Reading a nanobody interface against citrate lyase holo-[acyl-carrier protein] synthase

A protein surface where helices meet strands poses a mixed chemical problem. Greasy side chains lie among charges and backbone groups, and a binder must cover the former without leaving the latter stripped of water and short of partners. Here the surface belongs to citrate lyase holo-[acyl-carrier protein] synthase from Desulfosporosinus, and the binder is a nanobody.

The target sequence, which may be one domain of the protein: MMKECTADELLAAREQRAVLIEQLLKRYNTPLLGMRVNYPGLKKTNTITVAMINEMSPVICTILSDKVRETLFTQGADGPAFYVAVDEGVWALKTLAIKIEEGHSLGRCLDLDVYNRSGSSISRQELGFSKRKCYLCEDYAHHCVRARRHSESEVIEYIEERFRKYR

The starting nanobody: QVQLVESGGALVQPGGSLRLSCAASGFTLRFYPMYWYRQAPGKEREWVAYINHGGTKTSYEDSVKGRFTISRDDARNTVYLQMNSLKPEDTAVYYCAKLEATLVGWLPDSWGQGTQVTVSS

Computed backbone of the complex, before any changes:
Amino acid sequence: MMKECTADELLAAREQRAVLIEQLLKRYNTPLLGMRVNYPGLKKTNTITVAMINEMSPVICTILSDKVRETLFTQGADGPAFYVAVDEGVWALKTLAIKIEEGHSLGRCLDLDVYNRSGSSISRQELGFSKRKCYLCEDYAHHCVRARRHSESEVIEYIEERFRKYR
Amino acid sequence: QVQLVESGGALVQPGGSLRLSCAASGFTLRFYPMYWYRQAPGKEREWVAYINHGGTKTSYEDSVKGRFTISRDDARNTVYLQMNSLKPEDTAVYYCAKLEATLVGWLPDSWGQGTQVTVSS
């Protein structure tokens, strides 16, 4: 029987992501930045999300630079994810996350969440930013979803093309 | 591109010591936890050691605890495995690894040539 090692131990011991997040927050007394690919549908783990998280995790670490305290890699129902304990104020970190989502060429395909020291996520609206915009138009994403304005396949094609052009 | 180059393997007597090195390039080592694996002839690769980013936490496979020590020098982009009290069952090719996301989880995705350790008796 092949024993998968410490990476598997970290993932297996951390089947409940919230417990690991809580421990990380307690250890460093910092907010956390979480990154996932904003991919439609139920199959969040796929060749695109895997490739995109691998491309963007070092980018995030480079942007945060010496403020990175610890990194955590998870994979569950929401697909692959990357968490970072960041030596930064929670509001400054959320502002940076929004700036990356809006400014980086792949940022619209990413979901960069910020968790305060108590483990609660910080919304764009708490900082006065508008709600997340649609991939394919300038309307809000939730309006496009409710109206079914864009098919899942159209959104996936957009994500794939954007990643292809980035690489 | 990510490259990991292992070195330091040799033929040694039982009870001997070796220090393996892993030179990393194509990524910034200090942001990542790092791992050592080994593969004996005819066997599957097995995990040996883990070190978190920053180097404050380590863990080891039971058969090597107390004998092997993983360490890192992030300024030189290098990971080490100090192996003491070597036994014939430690004979294997040793690989260092960085995790990447895969379809089945965060696992080592690419492997270098490794470095051969042979403990003869």

Every structure and outcome here reflects a prediction model's reading of the interface, not a laboratory measurement. Numbering runs sequentially along each chain, with no antibody scheme. Each round makes two substitutions in the binding loops (CDR1, CDR2 and CDR3) of the running best and is compared with it.

Q: In round 1, what comes of His53→Gln/Thr102→Val?

A: The variant ranks worse. CDR2 trades a ring for a flexible amide, and CDR3 loses a hydroxyl. Neither this variant nor the start settles into a reliable placement on the target, so contacts cannot explain the difference.

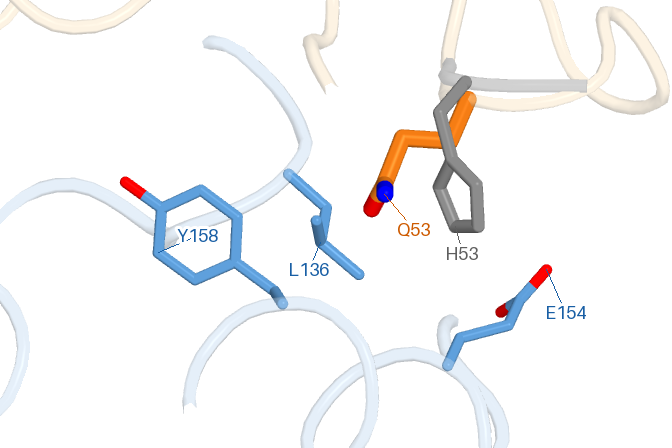
His53→Gln with the old binder laid onto the new pose, showing the old side chain in gray, the new in orange, and target Leu136, Glu154 and Tyr158 in blue. The close-ups each come from a single predicted structure, whose polar contacts are dashed; a bond that most other predictions lack is treated as absent in the text.

Q: How does Tyr50→Thr/Leu103→Lys fare in round 2?

A: Predicted binding is weaker. An aromatic side chain in CDR2 shrinks, and a greasy one in CDR3 becomes charged. The placement remains uncertain, leaving no contacts to interpret.

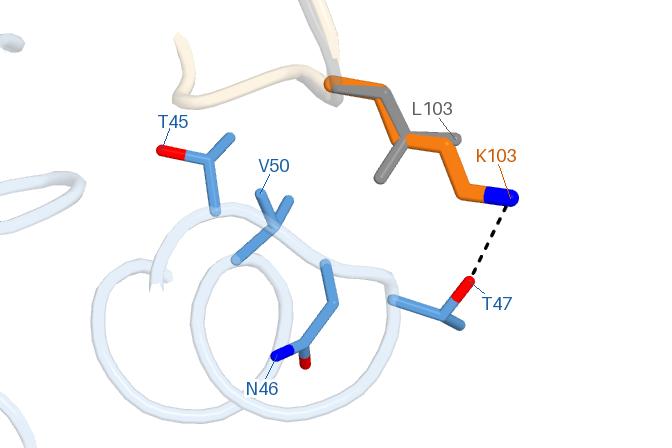
Leu103→Lys with target Thr45, Asn46, Thr47 and Val50.

Q: What does round 3 show for Ala101→Val/Trp106→Glu?

A: The predicted effect is negative. CDR3 gains a branched side chain and swaps its large indole for an acid. Again there is no dependable pose to say why, and the start remains the running best.

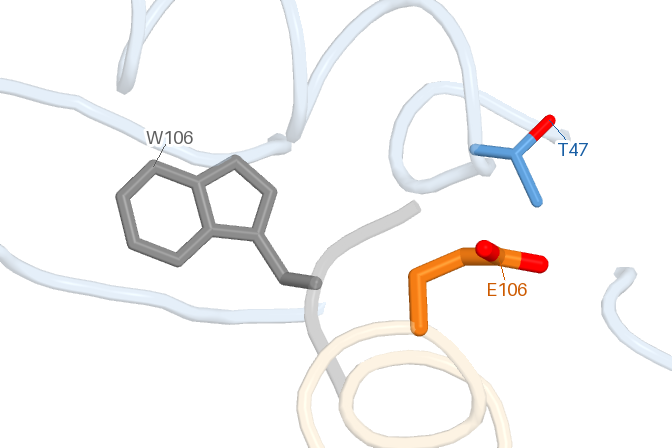
Trp106→Glu and target Thr47, with the old binder laid onto the new pose.

Q: Round 4 brings His53→Asn/Glu100→Thr. What happens?

A: Computed binding goes up sharply, and both substitutions are carried forward. A well-defined interface appears where none could be assigned before. In CDR2, Asn53 rests against target Glu70 and Thr71 and hydrogen-bonds to the backbone of Thr71. In CDR3, Thr100 hydrogen-bonds to Asn54 on a target helix.

A short amide may fit this strand better than histidine or the longer glutamine, and removing the acid at position 100 may avoid the cost of burying a charge. Since the two arrive together, neither can take the credit alone.

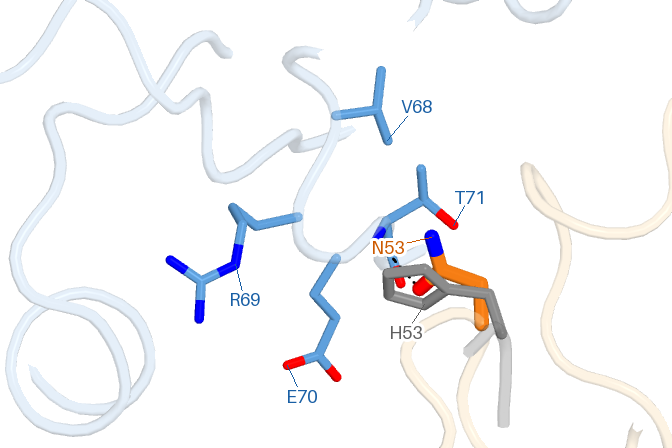
His53→Asn with target Val68, Arg69, Glu70 and Thr71.

Q: Where does Phe31→His/Thr100→His land in round 5?

A: It ranks far worse. In the running best, Phe31 of CDR1 lies against target Cys61, Thr62 and Val68, while its backbone hydrogen-bonds to target Thr71. The variant cannot be placed with confidence. Histidine may be too polar for that patch, or too bulky where Thr100 meets target Asn54.

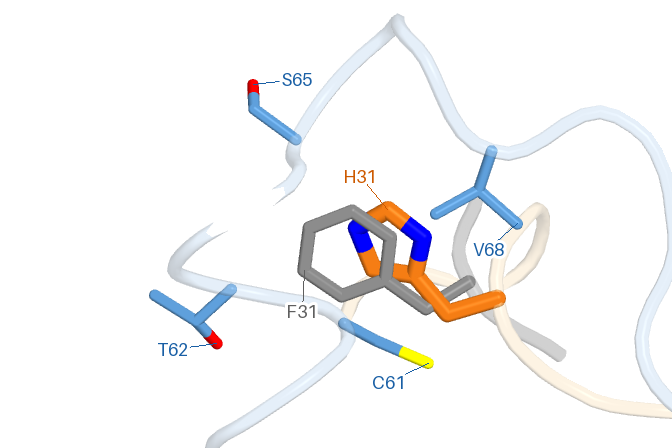
Phe31→His with target Cys61, Thr62, Ser65 and Val68.

Q: What about Thr100→Ser/Ala101→Trp in round 6?

A: The pair is predicted to be very damaging. Both CDR3 residues hydrogen-bond to target Asn54 beforehand, Ala101 through its backbone, and afterward the pose is unresolved. Serine keeps a hydroxyl, so crowding by tryptophan is a plausible cause, though the two are not tested separately.

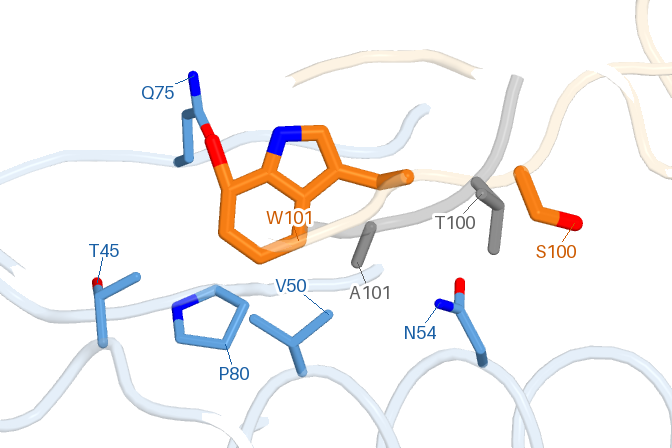
Thr100→Ser/Ala101→Trp with target Val50, Asn54, Gln75 and Pro80.

Q: In round 7, what is the effect of Phe31→Trp/Leu103→Phe?

A: Predicted binding is much weaker. Phe31 covers the patch around target Cys61, and Leu103 leans on target Asn46 and Thr47. With larger aromatic side chains at both positions, no reliable arrangement emerges. Both remain hydrophobic, which suggests that shape matters at one site or both.

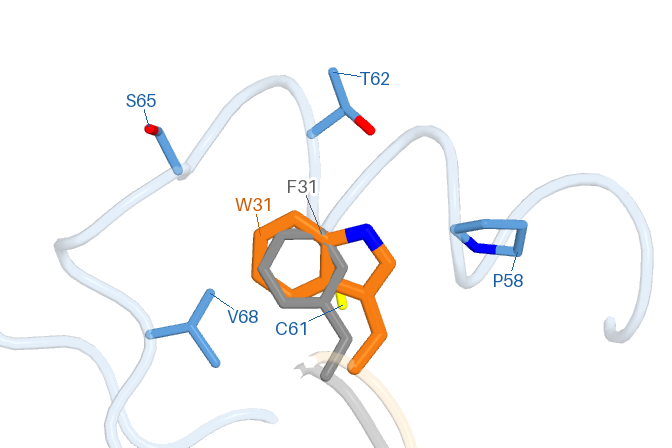
Phe31→Trp with target Pro58, Cys61, Thr62, Ser65 and Val68.

Q: How does round 8 turn out, with Lys57→Val/Leu103→Thr?

A: The pair is predicted to be tolerated, ranking about the same, and the running best stays. Lys57 in CDR2 holds a positive charge near the likewise positive target Arg27, whereas valine makes an uncharged contact with it. Thr103 touches target Asn46 and Thr47 as leucine does. Neither lysine nor leucine seems essential here, although opposing effects could cancel.

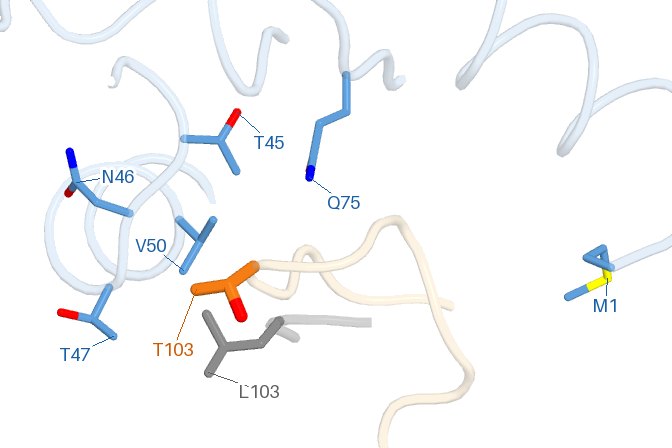
Leu103→Thr with target Thr45, Asn46, Thr47, Val50 and Gln75.

Q: What follows from Lys57→Arg/Val104→Asp in round 9?

A: The design ranks better and becomes the running best. Arg57 still carries a like charge near target Arg27, but it now lies against that residue and forms a salt bridge with target Glu70. In CDR3, position 104 only grazes target Gln75, whether valine or aspartate. Elsewhere, Thr100 loses its hydrogen bond to target Asn54.

The salt bridge is the most visible gain, perhaps because arginine's broad guanidinium group reaches the acid more readily than lysine's amine. A contribution from Asp104 cannot be excluded.

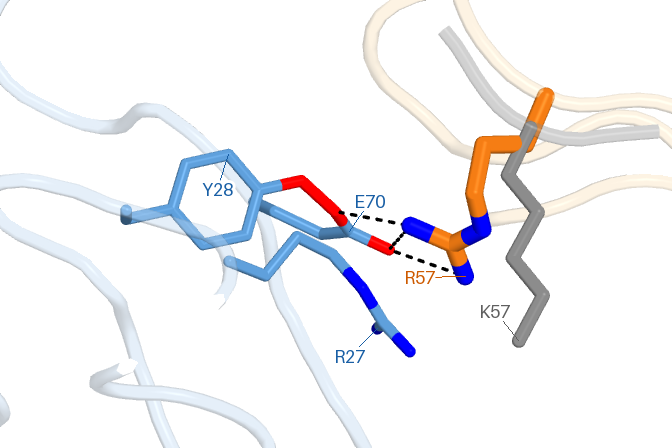
Lys57→Arg with target Arg27, Tyr28 and Glu70.

Q: Round 10 makes Asn52→His/Arg57→Trp. How does it compare?

A: Computed binding goes down. In CDR2, His52 contacts target Glu70 as asparagine does, and Trp57 keeps the contact with target Arg27. However, the salt bridge is gone and the pose shifts. This fits a useful role for the charge pair, though histidine may share the blame.

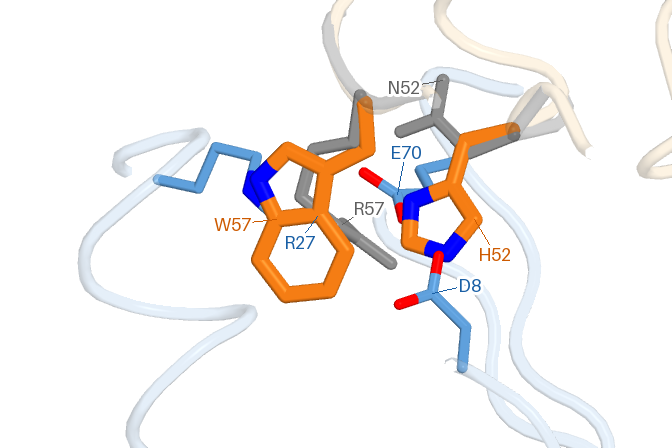
Asn52→His/Arg57→Trp and target Asp8, Arg27 and Glu70, with the old binder laid onto the new pose.

Q: What does Ala101→Val/Trp106→Glu do on the current running best in round 11?

A: The predicted effect is strongly negative. Val101 keeps the backbone hydrogen bond to target Asn54 and adds contacts with target Val50, Ile53, Phe73 and Pro80. The original Trp106 lies across target Ile53, Phe73 and Thr74 and hydrogen-bonds to the Thr74 backbone. Glu106 still touches the latter two, but leaves Ile53 and bonds to the backbone of target Gln75 instead. Binder Pro33 also loses touch with target Phe73.

Extra contacts do not guarantee a better interface. Replacing an indole with a charge on this greasy patch probably costs more than valine can repay, and valine may itself crowd its neighbors.

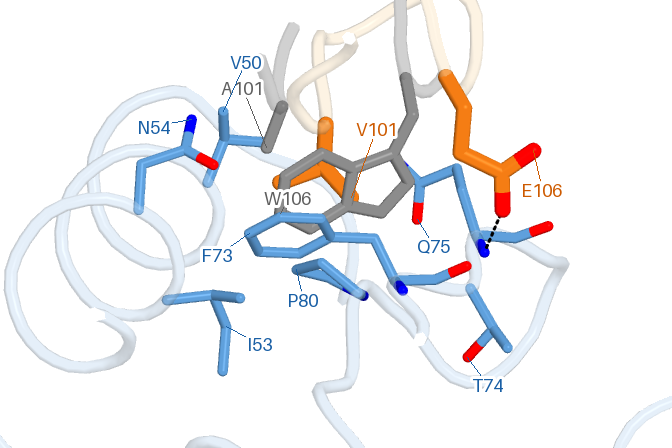
Ala101→Val/Trp106→Glu with target Val50, Ile53, Asn54, Phe73, Thr74 and Gln75.

Q: How does Phe31→Met/Tyr32→Val perform in round 12?

A: It ranks much worse. Met31 touches target Cys61 and Ser65 but gives up phenylalanine's contacts with Thr62 and Val68, along with the backbone hydrogen bond to Thr71. Tyr32 rests on target Phe73, whereas Val32 finds no lasting partner, and the pose shifts. The two CDR1 rings may provide broad, rigid surfaces that a flexible chain and a short branch cannot match.

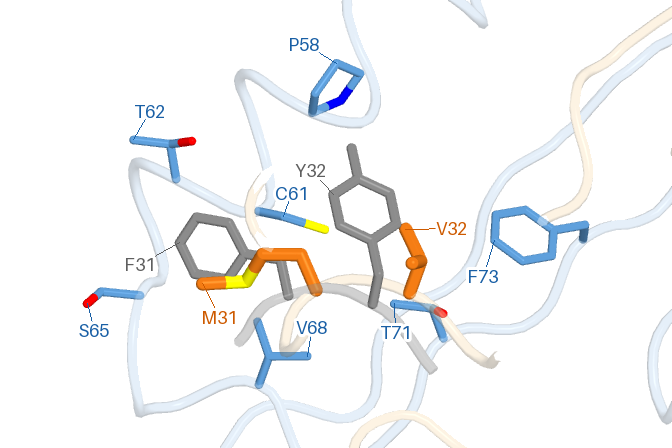
Phe31→Met/Tyr32→Val with target Cys61, Thr62, Ser65, Val68, Thr71 and Phe73.

Q: In round 13, what results from Leu103→Ala/Trp106→Asp?

A: Computed binding drops steeply. In the running best, Leu103 meets target Thr45, Asn46 and Thr47, and Trp106 covers the patch around target Phe73. The variant has no trustworthy placement. Since threonine is tolerated at 103 and every variant with an acid at 106 ranks worse, losing tryptophan is the likelier cause.

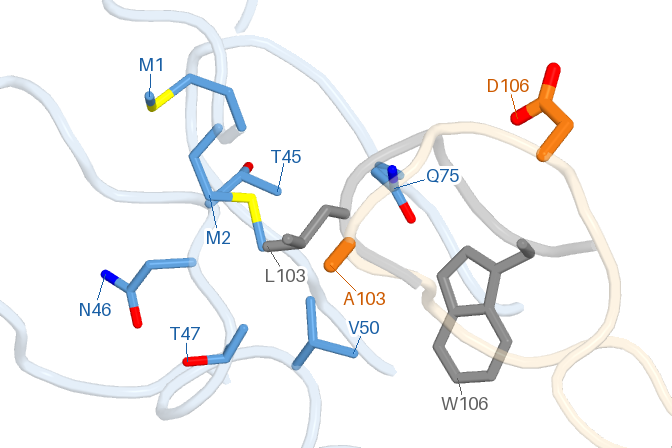
Leu103→Ala/Trp106→Asp with target Thr45, Asn46, Thr47, Val50 and Gln75.

Q: What is the verdict on Phe31→His/Pro33→Leu in round 14?

A: Predicted binding is far weaker. Beforehand, Phe31 sits by target Cys61 and Pro33 touches target Phe73, but afterward the binder's position is uncertain. Histidine makes position 31 more polar, while leucine removes proline's restraint on the CDR1 backbone. Either could unsettle the loop.

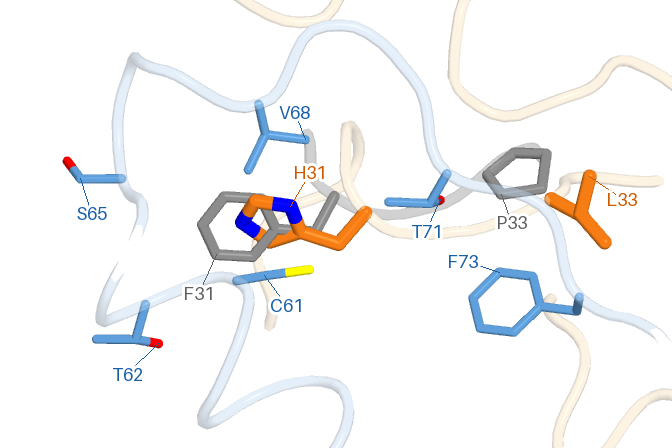
Phe31→His/Pro33→Leu with target Cys61, Thr62, Val68, Thr71 and Phe73.

Q: Round 15 introduces Arg30→Tyr/Pro33→Ile. What is the result?

A: These CDR1 substitutions are predicted to be severely damaging. They replace Arg30, which hydrogen-bonds to the backbone of target Ser65, and the proline beside target Phe73. No dependable pose remains. Both variants lacking Pro33 fare badly, hinting that its ring matters, but each carries another substitution.

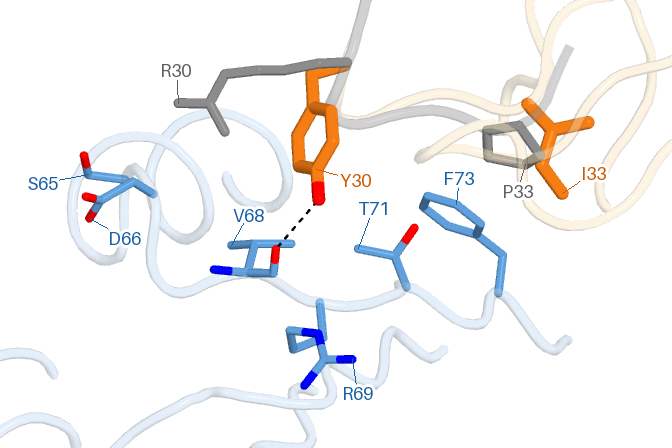
Arg30→Tyr/Pro33→Ile with target Ser65, Asp66, Val68, Arg69, Thr71 and Phe73.

Q: What does Tyr50→Lys/Gly54→Ala give in round 16?

A: The pair is predicted to be advantageous and joins the running best. Tyr50 only brushes target Glu70, and Lys50 has no persistent target contact. Binder Ala54 lightly touches target Tyr28 and Arg69, where glycine has no steady partner. Nearby, Asn53 gains a hydrogen bond to the backbone of target Arg69, while Asn52 stops nestling against target Glu70.

The direct contacts explain little. Alanine restricts the backbone more than glycine, so the benefit may come from a small adjustment of CDR2 that presents Asn53 better to the strand.

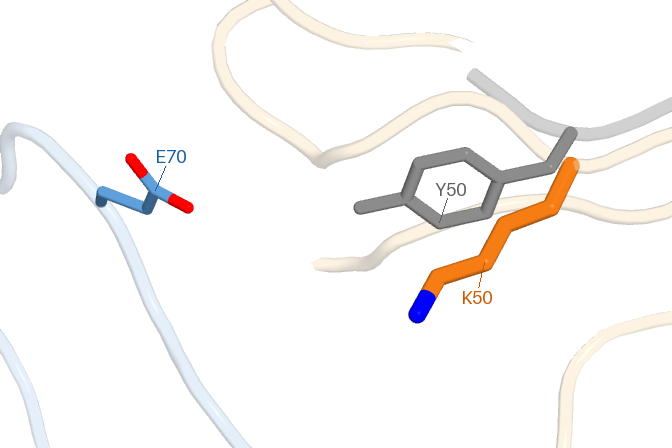
Tyr50→Lys with target Glu70.

The round 16 design is the overall best. It ranks far better than the start, has a confidently predicted interface, and carries Tyr50→Lys/His53→Asn/Gly54→Ala/Lys57→Arg/Glu100→Thr/Val104→Asp.

Its sequence: QVQLVESGGALVQPGGSLRLSCAASGFTLRFYPMYWYRQAPGKEREWVAKINNAGTRTSYEDSVKGRFTISRDDARNTVYLQMNSLKPEDTAVYYCAKLTATLDGWLPDSWGQGTQVTVSS

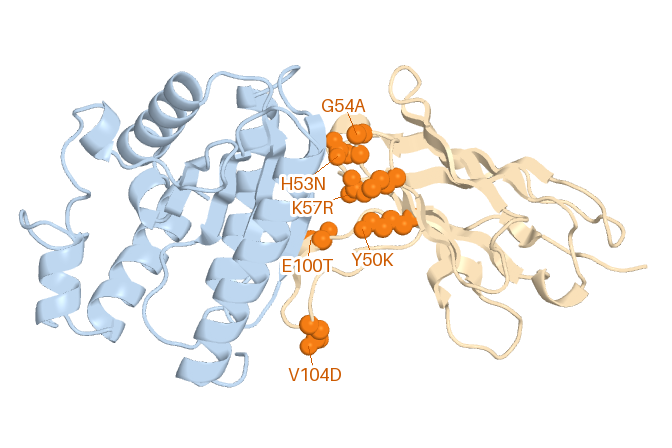
The whole final complex, with the target in pale blue, the binder in pale orange and the side chains that differ from the start as orange spheres.

For this target, the predictions favor well-fitted rings over the nonpolar patches. Binder Phe31 covers target Cys61, Thr62 and Val68, while Tyr32, Pro33 and Trp106 gather around target Phe73. Along the target strand they favor polar partners: a short amide at binder position 53 for the backbone of Arg69 and Thr71, and arginine at 57 for Glu70, which also takes a hydrogen bond from binder Asn52. Binder Arg30 and Thr102 add hydrogen bonds to target Ser65 and Gln75, respectively. Small, uncharged residues are preferred at 100 and 101, facing target Asn54, while 103 appears to accept leucine or threonine.

The predictions argue against acids at 106, bulky residues at 100 or 101, histidine, methionine or tryptophan at 31, and removing the rings at 32 or 33. Because every substitution comes with a partner, these preferences are inferences, best supported at positions 31 and 106, where several different pairs point the same way.